Biochemist: A tryptophan sits on a strand of our target, a PepSY domain-containing protein from Bacillaceae, in a site it shares with several arginines and aspartates.

The target sequence is: MAWKKWLVGVAVGAAAVCAIRAASRPALLPPEKALAMAKQSLSGTRPIRGSWIQSAPERYEKNGLTYTVYRGGICRDDRDDEFWVNAYTGTIVDTKPL

The starting antibody Fv, numbered sequentially along each chain, is: VH: EVQLVQSGPELKKPGASVKVSCKASGYTFTHKAMNWVRQAPGQGLEWMGWIAGGTGAPTYADDFKGRFVFSLDTSVSTAYLQISSLKAEDTAVYYCERMFSPGNWGQGTLVTVSS VL: DIQVTQSPSSLSASVGDRVTITCITSTDVYNGLNWYQQKPGKVPKLLISGADLLEPGVPSRFSGSGSGTDFTLTISSLQPEDVATYYCLQIYNMLRTFGQGTKVEIK

Structural biologist: All structures and binding effects here are computed estimates, still needing experimental confirmation.

Biochemist: The first candidate has VH G53S and T55K. Gly53 makes a backbone hydrogen bond with the target's Leu98, and Thr55 grazes its Pro97. What happens?

Structural biologist: Predicted affinity holds steady, so the starting design remains the current lead. Lys55 gains a salt bridge to target Glu82 while Ser53 loses the backbone bond, and the two may cancel.

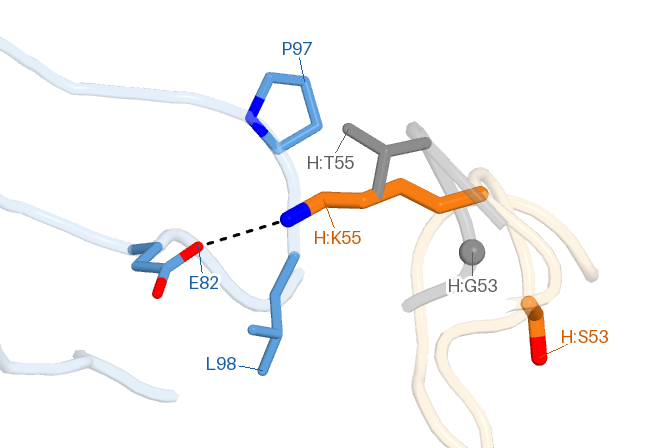
VH G53S and T55K near target Glu82, Pro97 and Leu98, with old side chains gray, new ones orange and target residues blue. Dashes in these pictures mark polar contacts in a single prediction; the description keeps to bonds found in a majority of the models.

Biochemist: What about VH A52E and P102L? Ala52 rests against target Leu98, while Pro102 has no lasting contact.

Structural biologist: The modelled interface deteriorates, and no reliable pose emerges. A carboxylate may be unwelcome beside leucine, though losing the proline could also reshape CDR-H3.

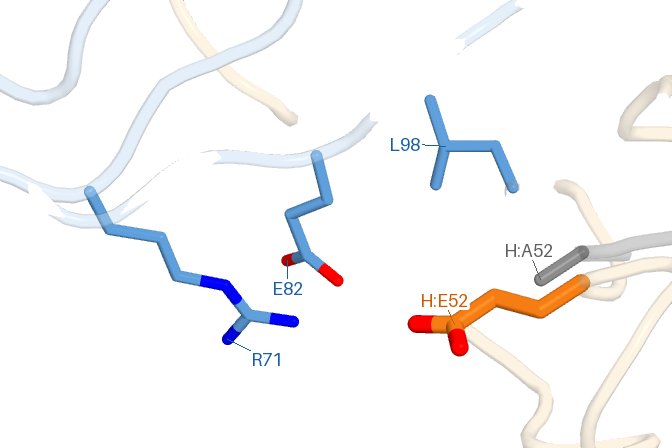
VH A52E with target Arg71, Glu82 and Leu98.

Biochemist: And VH A52V with F100Y, where Phe100 leans on target Cys75?

Structural biologist: This candidate is predicted to bind more weakly, and its placement is uncertain. Both edits add bulk, so either might crowd a close fit.

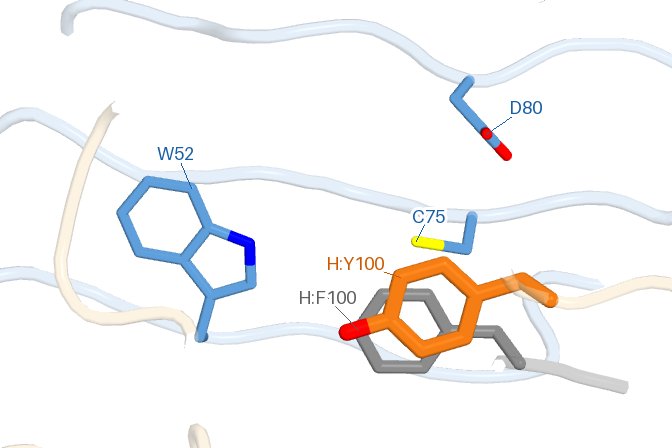
VH F100Y with target Trp52, Cys75 and Asp80.

Biochemist: In VL, take L53S and R96E. Leu53 has no regular partner, and Arg96 brushes target Trp52.

Structural biologist: Predicted affinity falls. There is no dependable pose to inspect, but reversing a charge beside the tryptophan is a plausible cause.

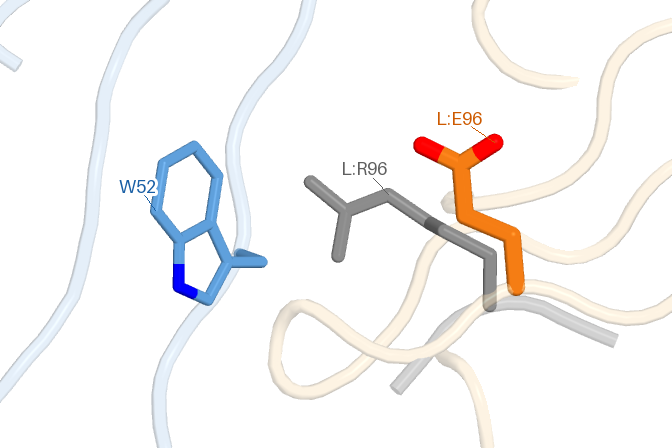
VL R96E beside target Trp52.

Biochemist: Next come VH K32N and VL N93L. Lys32 salt-bridges to target Asp80, hydrogen-bonds to the Arg76 backbone and lies against Arg79. Asn93 only skims target Trp52 through Gln54.

Structural biologist: The pair is predicted to destabilize the complex, leaving the pose unresolved. Short, neutral asparagine cannot make that salt bridge, which may be the main cost.

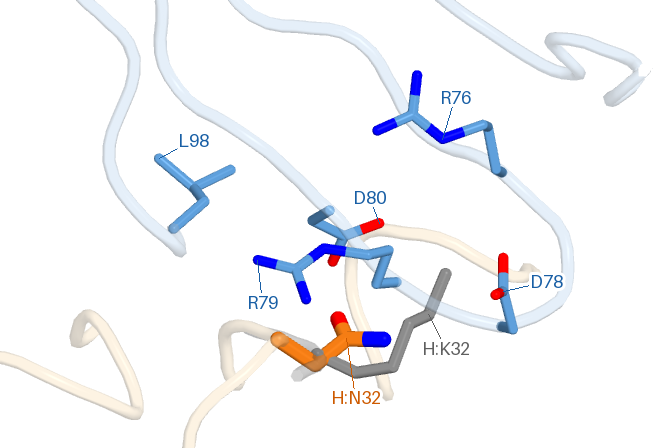
VH K32N laid onto the earlier design's pose, with target Arg76, Asp78, Arg79, Asp80 and Leu98.

Biochemist: How about VH H31R and K32R? His31 contacts target Arg79 and pairs its backbone with Asp80's.

Structural biologist: The modelled interface deteriorates, with no trustworthy pose. Arg32 keeps the charge but may not fit where lysine does, and Arg31 could repel Arg79.

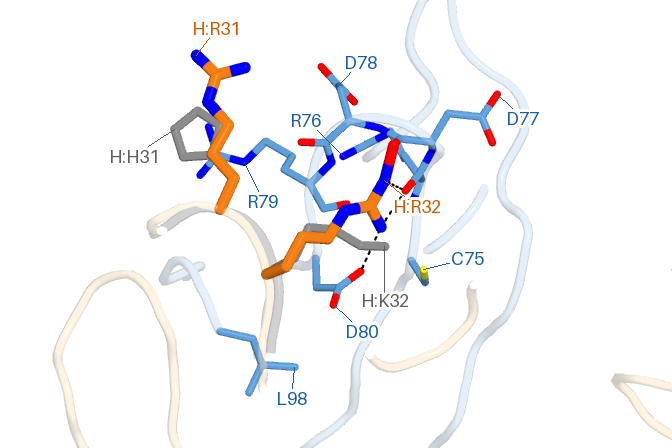
VH H31R and K32R with target Cys75 through Asp80 and Leu98.

Biochemist: Consider VH S101W and VL Y92L. Ser101 lightly touches target Asp77, while Tyr92 packs against target Ile53 and shares a backbone hydrogen bond with it.

Structural biologist: Predicted affinity falls, and the binder finds no convincing position. Tryptophan may be too large beside Asp77, though the tyrosine's loss could contribute.

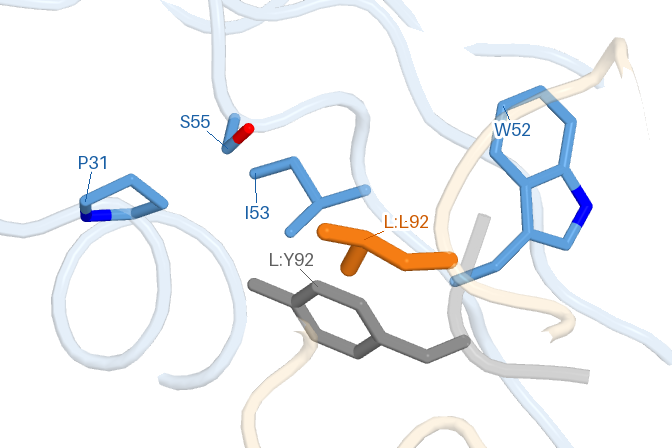
VL Y92L with target Pro31, Trp52, Ile53 and Ser55.

Biochemist: What of VH W50F and VL Y30H? Trp50 lies against target Trp52 and Leu98, and Tyr30 packs and hydrogen-bonds with target Glu32.

Structural biologist: Predicted affinity is about the same, and neither edit is kept. Phe50 retains only Leu98, and His30 touches Glu32 without the hydrogen bond. Smaller rings apparently suffice.

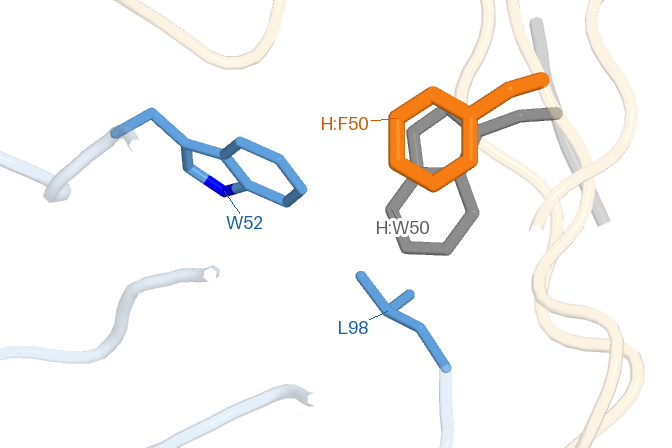
VH W50F with target Trp52 and Leu98.

Biochemist: Now VL L53S returns with Y92I, again replacing the ring against target Ile53.

Structural biologist: The modelled interface is no better or worse, so the current lead stands. Ile92 loses the packing but keeps the backbone bond, which may matter more. Ser53 still has no partner, and its tolerance here points toward R96E in the earlier pairing.

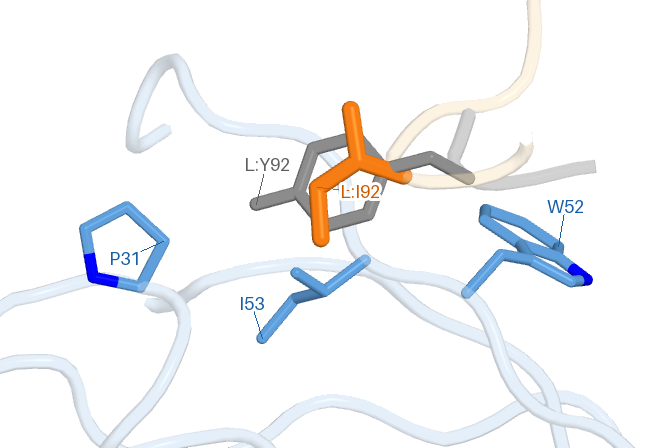
VL Y92I with target Pro31, Trp52 and Ile53.

Biochemist: And VH K32M with S101E, replacing the residues beside target Asp80 and Asp77?

Structural biologist: Weaker binding is predicted, without a settled pose. Methionine has roughly lysine's reach but no charge, and glutamate brings acid toward acid. Either could hurt.

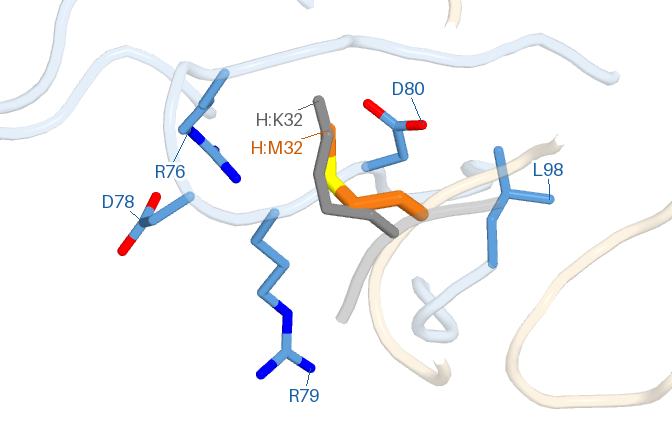
VH K32M with target Arg76, Asp78, Arg79, Asp80 and Leu98.

Biochemist: Take VH S101G and VL M94I. Ser101 grazes target Asp77, while Met94 contacts target Trp52, Gln54 and Arg71, with a backbone hydrogen bond to Gln54.

Structural biologist: Predicted affinity rises sharply, making this the current lead. Gly101 still just reaches Asp77, and Ile94 packs against Trp52 and Gln54 but not Arg71. The contacts don't explain so large a gain. Glycine may let the loop settle, or the stiffer isoleucine may seat better.

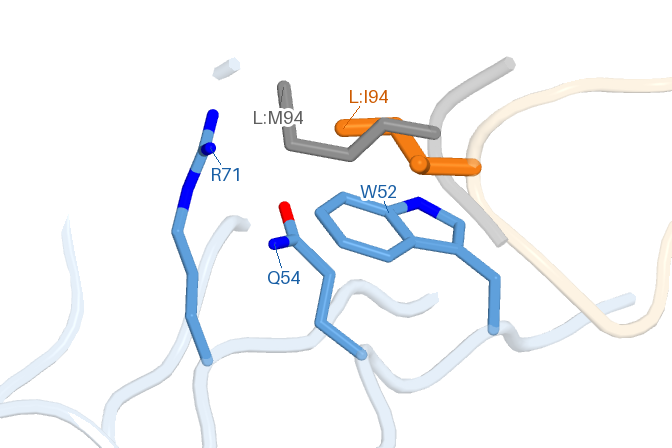
VL M94I with target Trp52, Gln54 and Arg71.

Biochemist: On that background, what do VH K32Y and VL I94Q do? Lys32 now lies along target Asp77 through Asp80, and Ile94 against Trp52 and Gln54.

Structural biologist: They are predicted to destabilize the complex severely, and no clear pose remains. Losing both the salt bridge and a hydrophobic partner for Trp52 could account for it.

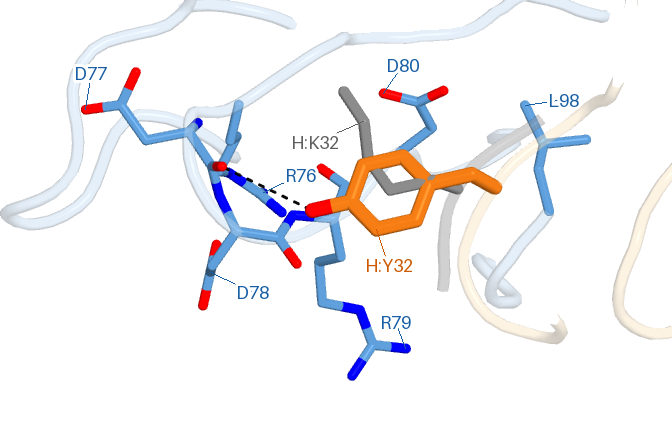
VH K32Y with target Arg76 through Asp80 and Leu98.

Biochemist: Neither VH Ala57 nor Pro102 holds a steady contact. What about A57K and P102H?

Structural biologist: Predicted affinity falls steeply. Lys57 approaches target Arg71, probably repelling it, and His102 skims target Arg49. VH Gly54 gains a backbone bond to Leu98, but VH His31 and Lys32 lose part of their hold on target Asp77 through Arg79.

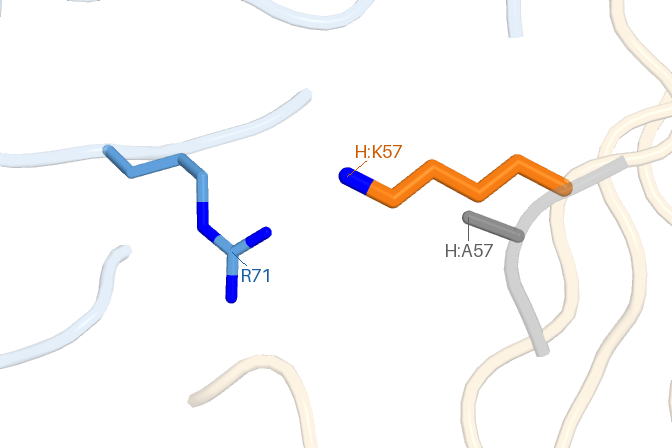
VH A57K near target Arg71.

Biochemist: Suppose VH P102H comes with VL Y92Q. In the current lead, Tyr92 rests on target Leu35 and Ile53.

Structural biologist: The modelled interface deteriorates badly, and the pose is uncertain. Glutamine may suit that hydrophobic patch poorly. Every candidate lacking Pro102 also loses ground, so the proline may support the loop's shape, though it never changes alone.

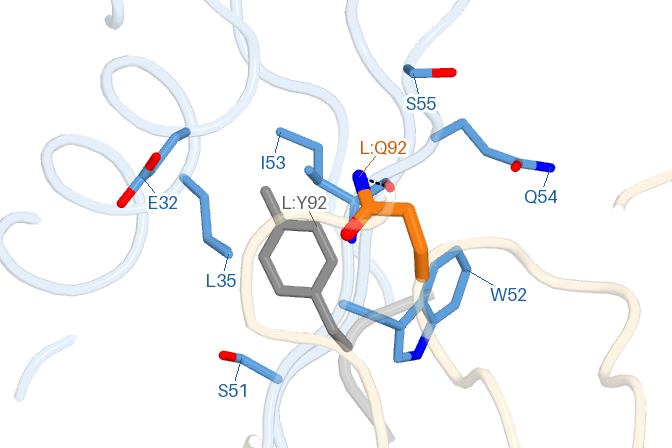
VL Y92Q with target Glu32, Leu35 and Ser51 through Ser55.

Biochemist: How do VH G101M and VL I94R fare, replacing the residues beside target Asp77 and Trp52?

Structural biologist: The candidate is predicted to bind far more weakly. Arg94 keeps Trp52 and salt-bridges to target Glu82, but sits close to the like-charged Arg71. Met101 presses against Asp77, and VH Arg98 loses its hydrogen bond to that residue's backbone. Repulsion and crowding probably outweigh the new bridge.

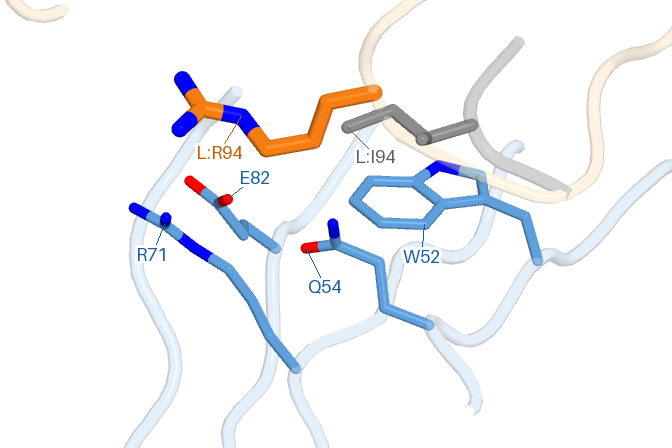
VL I94R with target Trp52, Gln54, Arg71 and Glu82.

Biochemist: What about VH A33T and VL I91Y? Ala33 touches target Leu98 and hydrogen-bonds through its backbone to Asp80 and Leu98. Ile91 skims target Gly50 through Trp52.

Structural biologist: The modelled interface improves, and this becomes the current lead. Thr33 adds a hydrogen bond to Asp80, a plausible source of the gain, while Tyr91 makes only light contact, now including target Arg49. The backbone bond to Leu98 passes from position 33 to VH Gly54, and VH Trp50 loses touch with Leu98. Neither edit can take sole credit.

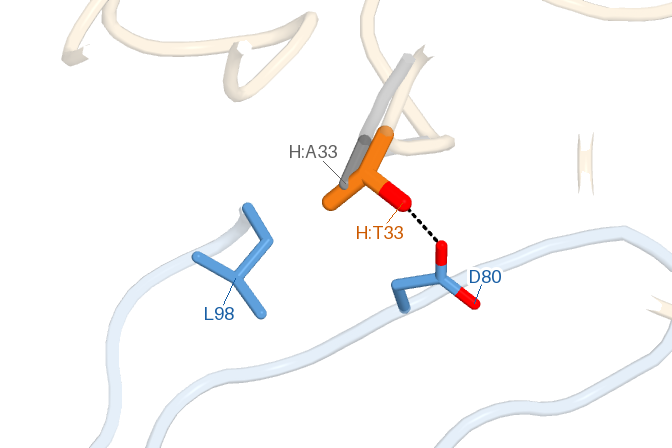
VH A33T with target Asp80 and Leu98.

Biochemist: Which design is best overall?

Structural biologist: That one, carrying VH A33T and S101G with VL I91Y and M94I. It is predicted to bind far more tightly than the starting design, with moderate confidence in the interface.

Its sequence is: VH: EVQLVQSGPELKKPGASVKVSCKASGYTFTHKTMNWVRQAPGQGLEWMGWIAGGTGAPTYADDFKGRFVFSLDTSVSTAYLQISSLKAEDTAVYYCERMFGPGNWGQGTLVTVSS VL: DIQVTQSPSSLSASVGDRVTITCITSTDVYNGLNWYQQKPGKVPKLLISGADLLEPGVPSRFSGSGSGTDFTLTISSLQPEDVATYYCLQYYNILRTFGQGTKVEIK

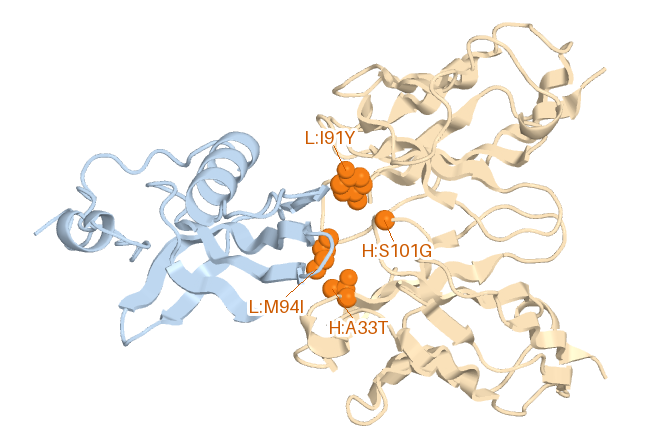
The final complex, with the target pale blue, the binder pale orange and changed side chains as orange spheres.

Biochemist: So what does this target want from a binder?

Structural biologist: The predictions favor lysine at VH 32 and threonine at VH 33 to hold target Asp80, supported by backbone bonds from VH His31 to Asp80 and VH Arg98 to Asp77. Small residues at VH 52 to 54 accommodate target Leu98. In CDR-H3, they favor Phe100 against target Arg49, Gly50 and Cys75, followed by glycine and proline, while VL Glu55 pairs with Arg49. Target Trp52 suits an aromatic ring at VH 50 and hydrophobic isoleucine at VL 94, and tyrosine or isoleucine at VL 92 preserves the backbone bond to target Ile53.

Because the edits come in pairs, the cautions are inferences: avoid replacing VH Lys32 or Pro102, enlarging VH 52 or 101, putting an acid at VL 96, or bringing positive charge near target Arg71.